# Side-chain changes in an antibody Fv against lipoate--protein ligase

The target is a lipoate--protein ligase from Thermoprotei, or possibly one domain of it. The site spans a helical surface, where charged side chains flank a leucine, and the neighbouring strands.

Target sequence: MLRKFVFKAKKGLIRVKVDANGTIHEIQITGDFFIYPEEALPLLEKKLIGTPYEKEEVKRAISSFVRENNVQMPFVTEEDFVRAIMGES

Starting Fv: VH: QVQLVQSGAEVKKPGASVKVSCKASGYLSILDTIHWVRQAPGQGLEWMGYILLAIGDTNYHQNFKDRVTMTRDTSISTAYMELSRLRSDDTAVYYCARPKDDHSAYGALAPWGQGTTVTVSS VL: DIVMSQSPSSLSASVGDRVTITCKSSQSIYSYVYEKYRLAWYQQKPGKSPKLLIYWADTLDSGVPDRFSGSGSGTDFTLTISSLQPEDFATYYCQQYYNGITFGQGTKLEIK

Co-folded model of the target and the binder:
Amino acid sequence: MLRKFVFKAKKGLIRVKVDANGTIHEIQITGDFFIYPEEALPLLEKKLIGTPYEKEEVKRAISSFVRENNVQMPFVTEEDFVRAIMGES
Amino acid sequence: QVQLVQSGAEVKKPGASVKVSCKASGYLSILDTIHWVRQAPGQGLEWMGYILLAIGDTNYHQNFKDRVTMTRDTSISTAYMELSRLRSDDTAVYYCARPKDDHSAYGALAPWGQGTTVTVSS
Amino acid sequence: DIVMSQSPSSLSASVGDRVTITCKSSQSIYSYVYEKYRLAWYQQKPGKSPKLLIYWADTLDSGVPDRFSGSGSGTDFTLTISSLQPEDFATYYCQQYYNGITFGQGTKLEIK
């Protein structure tokens, strides 16, 4: 089931297209925010494939990804991405 | 242009393991997955799984998950597939391949390696 | 697994013929994110690696002759060779890449 979300962070905008059927089959994350290193965002998208489409599972996947890959996100948070992916305004 | 070059043919006895290498030359994005596909003599193509090169995450097909291990060494742009507890019906050509550029771990596969023949016989 | 069913299993045709090979998926392989079907076609000659012909159901890969085309919707997909050439003797496979990867069983094309 395709879901499209736009999440307004304090200093940024996160857009998500997610297609999930119990688990995430496809996901595209775009918007107006900074994330380092440059390859982190597309790598996160690939990491999320197969993740159960449930808030705690998505949160766990993002948290471990950010920590393990030393991801830096000035002005947006891990919780901002979780909320954007799950469609919480 | 990326080329995938695989290790040479292997002859193994039942119960042994085989480890096939797949070295990328030319440009290879660290975002790429490397897929492994095998083909038994006179048979079709069978997908075994993939490894995501940047972080080493794997996704194995259910038929192989108890016996396959996929690894990589990013310093030499090389992926590996190891199949353990070999049986005679594991005799096949084993290919590595990468997807066309797209935003998923899965994809249409190009290029392909040249294939590695693994023969399992007593 | 998403099952990919090809037909025919084999066929013989003459140079210049129009050849059609079909592939049916057991469930939808439509990507709503990319608005395209996640379906590819391959050619494989004896002793060689598969060669990608078509991806996204109807996009011709670079360097593939334009006598090859792909089409389809729903769960039904078609590879067409508009004017068969002697070098087109091969086995053809369809592949889904929507959820996991599965291949059709193949279609062997023999040239009379």

Binder residues carry the prefix H: for the heavy chain or L: for the light chain, and residues without a prefix belong to the target. Numbering is sequential along each chain. Nothing here has been measured: all structures and effects on binding are computed predictions.

At the start, the heavy chain faces E39, P42, L43, K46 and K47 on the helical side, while the light chain meets strand residues L2, K17, D19, H25 and E26. Each candidate is made from, and compared with, the best design so far, called the parent.

## 1. L:Y32L

In CDR-L1, L:Y32 rests against the target's L2. Changing it to leucine is predicted to stabilize the complex, and this candidate becomes the parent. Leucine keeps the same contact, which suggests that a nonpolar surface suffices here, without the ring or hydroxyl.

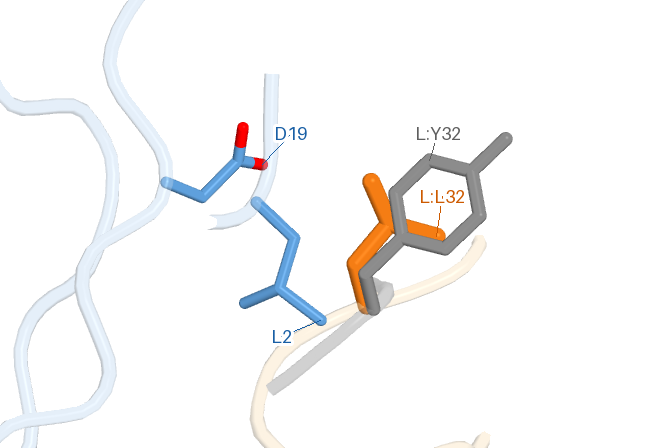
L:Y32L is shown with the old side chain in gray, the new one in orange and target residues L2 and D19 in blue. These views use one predicted model apiece and draw its polar contacts as dashes; only those that persist from model to model count as bonds in the text.

## 2. L:S31D

L:S31, also in CDR-L1, hydrogen-bonds to E26. With aspartate in its place, predicted affinity falls sharply, and the parent stays. The complex cannot be modelled reliably, but a likely cause is the exchange of a hydrogen-bond donor for a negative charge beside a glutamate.

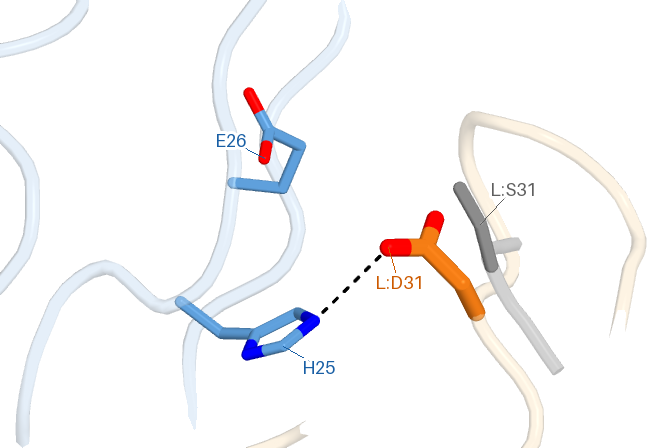
L:S31D is shown with target residues H25 and E26.

## 3. L:Y34L

Leucine replaces L:Y34, a CDR-L1 residue that only grazes E26, I27 and Q28. The change is predicted to destabilize the complex greatly and is dropped. No dependable binding arrangement emerges. The tyrosine's faint contacts do not explain so large a loss; it may help shape the loop.

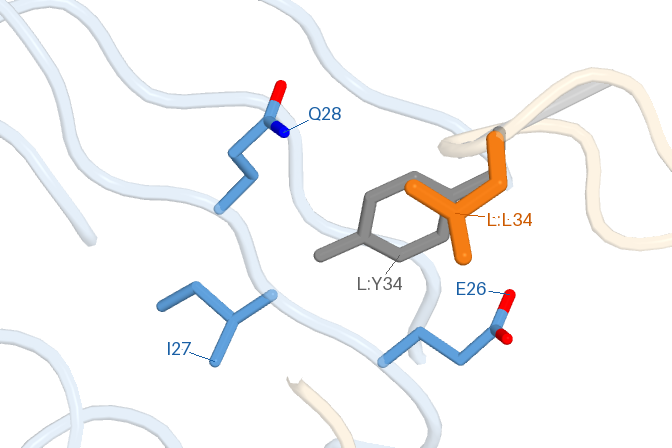
L:Y34L is shown with target residues E26, I27 and Q28.

## 4. H:T33F/L:Y34A

This candidate puts phenylalanine at H:T33 in CDR-H1, which brushes K46, and alanine at L:Y34, which skims E26, I27 and Q28. The modelled interface deteriorates severely, and neither change is kept. The binder's placement is too uncertain to give contacts. Losing the tyrosine could be enough, given candidate 3, so the phenylalanine's effect remains unknown.

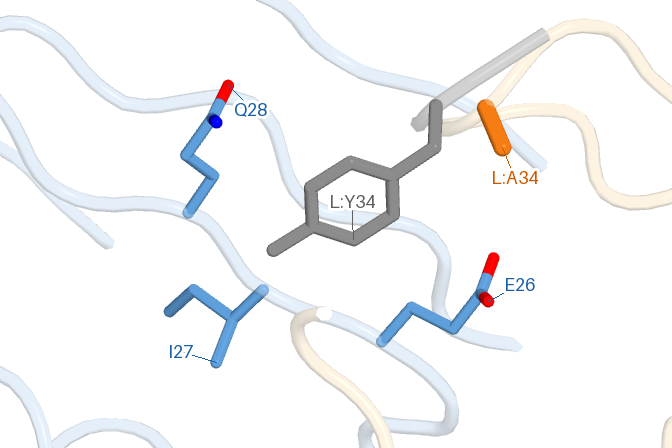
The L:Y34A change is shown with target residues E26, I27 and Q28.

## 5. L:R38M

L:R38 in CDR-L1 forms a salt bridge with E26. When it becomes methionine, predicted affinity falls steeply, so arginine stays. There is no trustworthy model of the new contacts. Methionine is long but uncharged, and presumably leaves E26 without its positive partner.

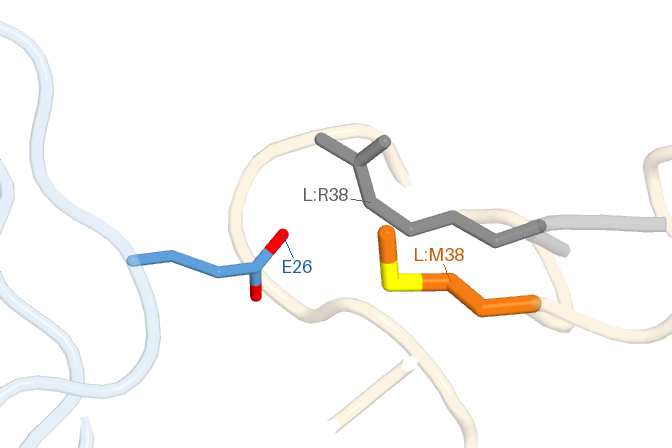
L:R38M is shown with target residue E26.

## 6. L:Y34H

Histidine now replaces L:Y34, with its light contacts to E26, I27 and Q28. The modelled interface deteriorates, and the parent is retained. Histidine grazes only E26, while L:L32 gains contact with D19. The loss is milder than with leucine, perhaps because a smaller aromatic ring partly fills the tyrosine's role.

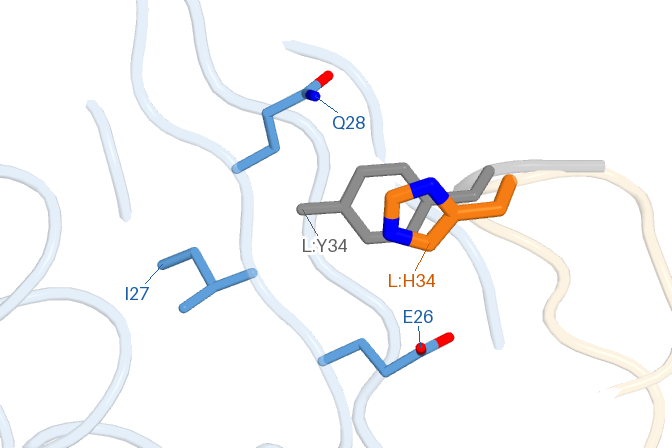
L:Y34H is shown with target residues E26, I27 and Q28.

## 7. H:A105P

In CDR-H3, H:A105 lies just within reach of K46 and I49. With proline here, predicted affinity rises, giving a new parent. Proline packs against both residues, and L:V33 gains contact with Q28. The ring probably supplies nonpolar surface for the isoleucine and the lysine's carbon chain, and it may also stiffen the loop.

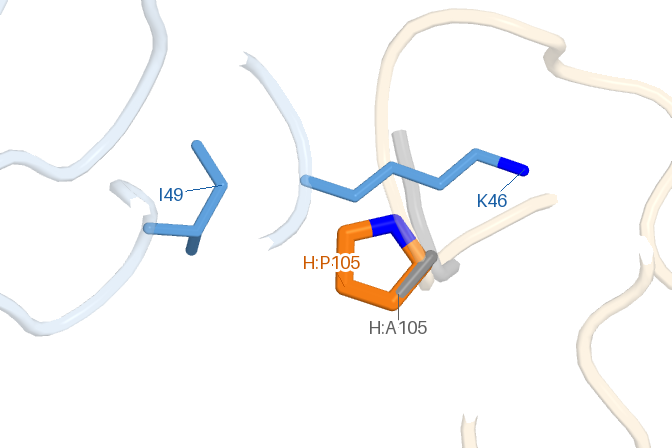
H:A105P is shown with target residues K46 and I49.

## 8. H:S104D

The adjacent H:S104, in marginal contact with K46, becomes aspartate. This is predicted to destabilize the complex, and serine is kept. Aspartate still only brushes K46, although H:L52 gains contact with L43, H:H103 meets P42, and H:D102 makes a backbone hydrogen bond to K46. These gains do not explain the loss. The new charge may give up water without a salt bridge to compensate.

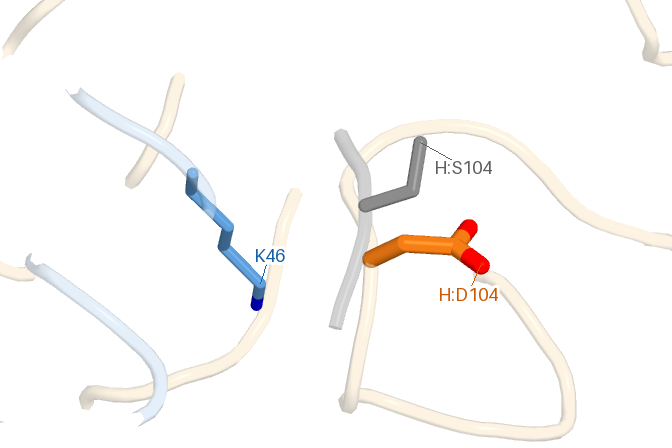
H:S104D is shown with target residue K46.

## 9. L:Y98F

In the parent, L:Y98 of CDR-L3 lies against the target's H25. Removing its hydroxyl to give phenylalanine leaves predicted affinity about level, and the change is not adopted. Phenylalanine keeps the packing and makes a backbone hydrogen bond to H25, so the hydroxyl appears to contribute little.

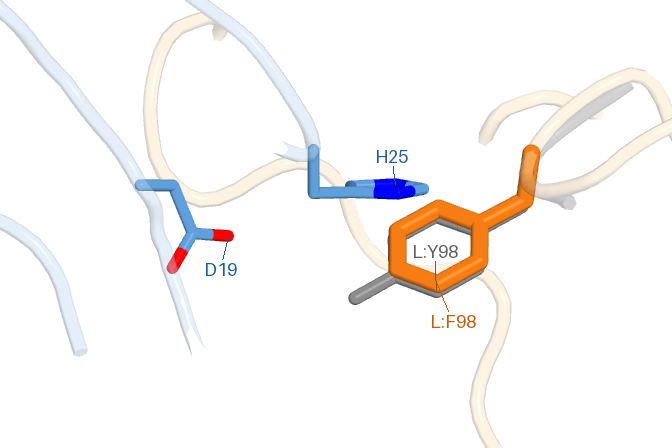
L:Y98F is shown with target residues D19 and H25.

## 10. H:D57E

H:D57 in CDR-H2, which forms a salt bridge with K47, is lengthened to glutamate. The modelled interface holds roughly steady, and the parent stays. The bridge survives, while the contacts of H:P105 with I49 and L:V33 with Q28 disappear. The flexible lysine seems to accommodate either acid.

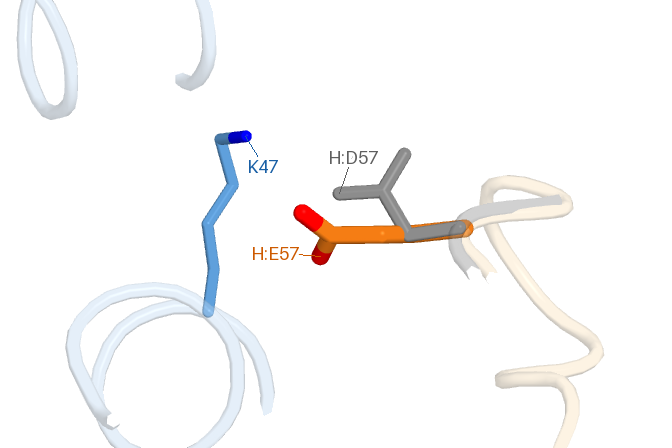
H:D57E is shown with target residue K47.

## 11. L:S31Y

Tyrosine takes the place of L:S31, the hydrogen-bond partner of E26. Predicted affinity falls, and the candidate is set aside. The ring leans on E26 without that bond. Elsewhere, L:V33 gains a backbone hydrogen bond to E26, and H:H103 loses its hydrogen bond to E45. A short donor apparently suits this carboxylate better than a bulky ring does.

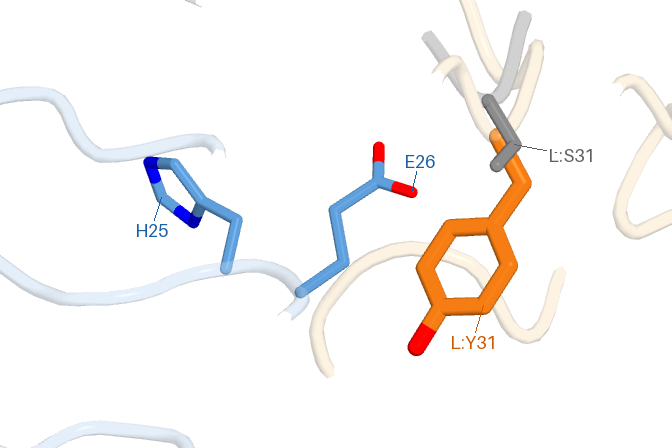
L:S31Y is shown with target residues H25 and E26.

## 12. H:D102Y

H:D102 in CDR-H3 scarcely reaches K46. Changing it to tyrosine is predicted to leave the complex about as stable, so the parent stands. Tyrosine only skims P42 and K46, while H:T33 gains a hydrogen bond to K46 and L:V33 loses contact with Q28. Neither side chain engages the target closely, which may explain the tolerance.

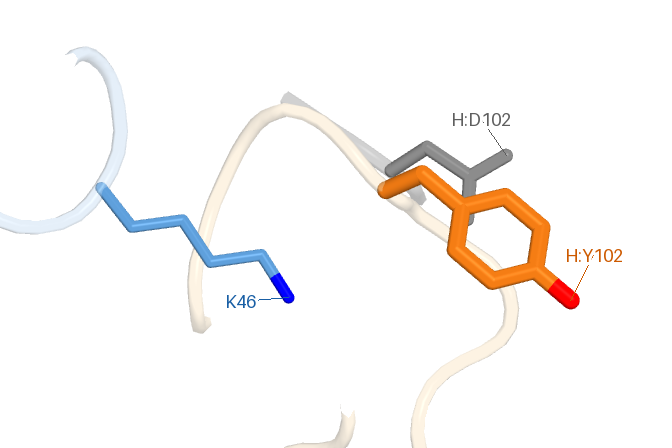
H:D102Y is shown with target residue K46.

## 13. H:S29K

Lysine replaces H:S29, a CDR-H1 residue with no consistent target contact. The modelled interface improves, and this candidate becomes the parent. Lysine has no consistent partner either, so contacts do not account for the gain. Longer-range attraction to E39 is one possibility.

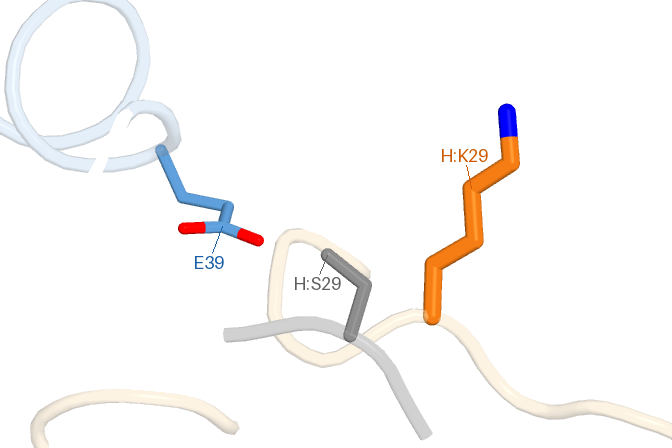
H:S29K is shown with target residue E39.

## 14. H:L31S/H:T33D

Two CDR-H1 residues change together, to serine and aspartate. H:L31 lies against E39, P42 and L43 and makes a backbone hydrogen bond to K46, which H:T33 only grazes. The pair is predicted to stabilize the complex, and both changes are carried forward.

H:D33 forms a salt bridge with K46, and H:S31 keeps the leucine's contacts except that with E39. H:K29 now meets E39, while H:I30 and H:I55 take over from H:A54 against L43. The bridge and the repacking could each help, and this candidate cannot separate them.

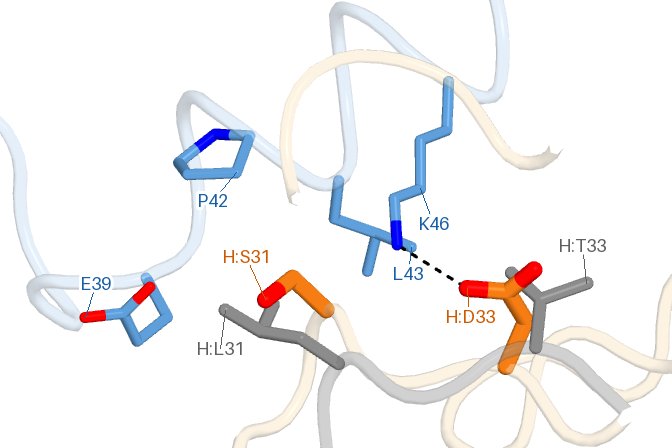
H:L31S/H:T33D is shown with target residues E39, P42, L43 and K46.

## 15. L:S31D

In the current parent, L:S31 still hydrogen-bonds to E26, and it is again changed to aspartate. Predicted affinity falls, though less steeply than in candidate 2, and serine stays. This model places the two negative charges close together, supporting repulsion as the cause. H:S104 gains a hydrogen bond to E26, L:Y34 packs against E26 and L:L32 meets D19, while H:I30 loses contact with L43.

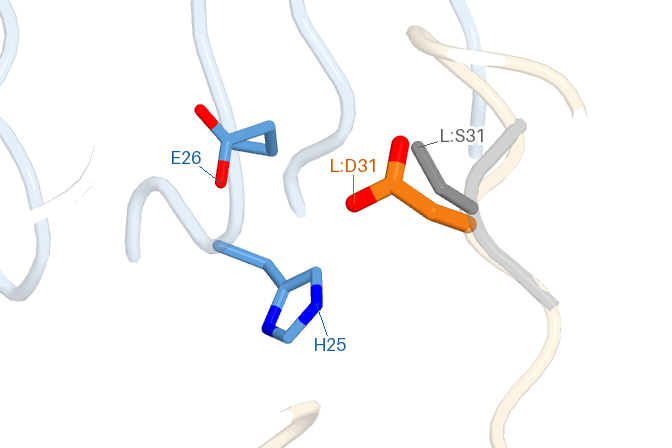
L:S31D is shown in the current parent with target residues H25 and E26.

## 16. H:P105Y

H:P105, seated against K46 and I49, becomes tyrosine. The modelled interface deteriorates, and proline is retained. Tyrosine keeps both contacts and hydrogen-bonds to the K46 backbone, and H:D102 gains contact with P42 and a backbone hydrogen bond to K46. However, H:L52 shifts from K46 to L43, H:I55 leaves L43, and L:Y98 loses a backbone hydrogen bond to H25. The larger ring may disturb the wider fit.

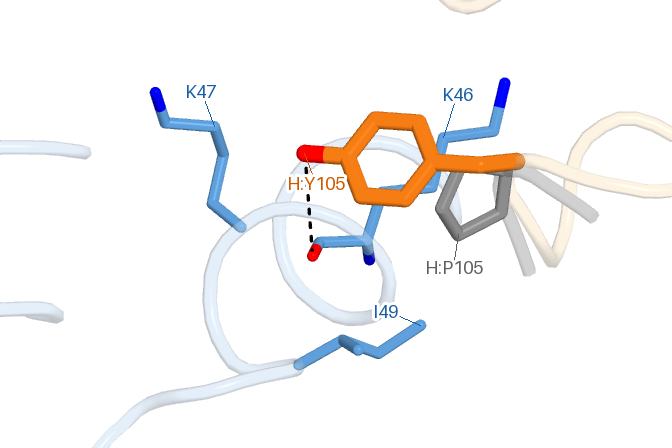
H:P105Y is shown with target residues K46, K47 and I49.

## 17. H:S31V

Valine replaces H:S31, which touches P42 and L43 and makes a backbone hydrogen bond to K46. The change is predicted to destabilize the complex and is not kept. Valine retains these contacts and adds E39, but H:K29 loses E39, and H:A54 again meets L43 in place of H:I30 and H:I55. This resembles the earlier pattern with leucine, suggesting that the smaller serine lets its neighbours settle onto the target.

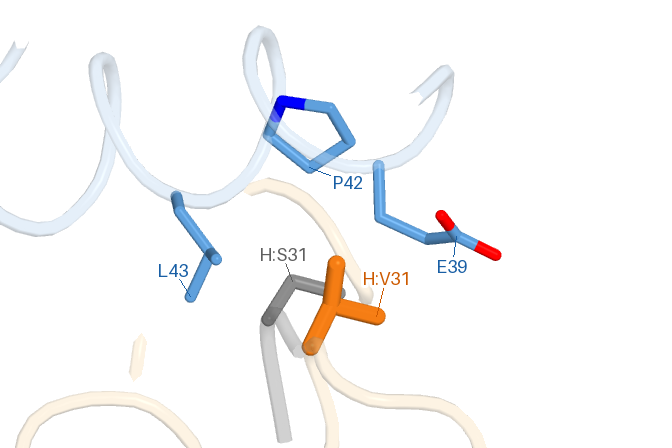
H:S31V is shown with target residues E39, P42 and L43.

## What the predictions favor

The best design is candidate 14, which carries H:S29K/H:L31S/H:T33D/H:A105P/L:Y32L. Its modelled interface is much improved over the start and is predicted with confidence.

Final Fv: VH: QVQLVQSGAEVKKPGASVKVSCKASGYLKISDDIHWVRQAPGQGLEWMGYILLAIGDTNYHQNFKDRVTMTRDTSISTAYMELSRLRSDDTAVYYCARPKDDHSPYGALAPWGQGTTVTVSS VL: DIVMSQSPSSLSASVGDRVTITCKSSQSIYSLVYEKYRLAWYQQKPGKSPKLLIYWADTLDSGVPDRFSGSGSGTDFTLTISSLQPEDFATYYCQQYYNGITFGQGTKLEIK

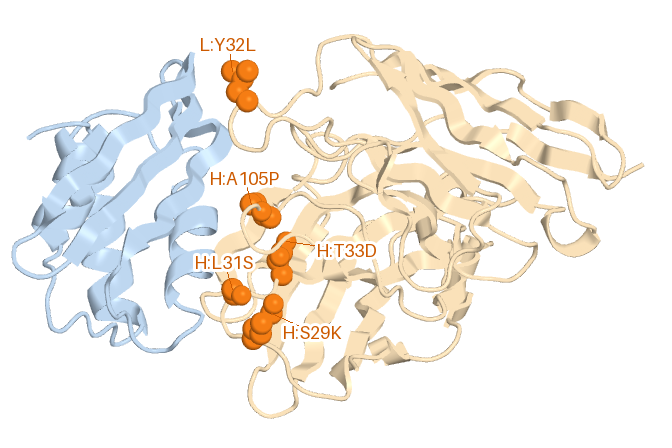
The final complex is shown with the target in pale blue, the binder in pale orange and the side chains that differ from the start as orange spheres.

On the helical side, the predictions favor a design with acids opposite the lysines: H:D33 at K46, although it is never assessed alone, and either aspartate or glutamate at H:57 for K47. Serine is preferred to valine at H:31, where it accompanies isoleucine packing on L43. Proline at H:105 fits against K46 and I49 better than alanine or tyrosine, and lysine is preferred to serine at H:29, near E39.

On the strands, the predictions favor giving E26 both a positive partner, L:R38, and a small hydrogen-bond donor, L:S31. They also favor leucine at L:32 against the target's L2 and tyrosine at L:34 beside Q28, while either tyrosine or phenylalanine serves at L:98 against H25. The changes to avoid are an acid or bulky ring at L:31, loss of the charge at L:38, replacement of L:Y34 by smaller residues, and aspartate at H:104.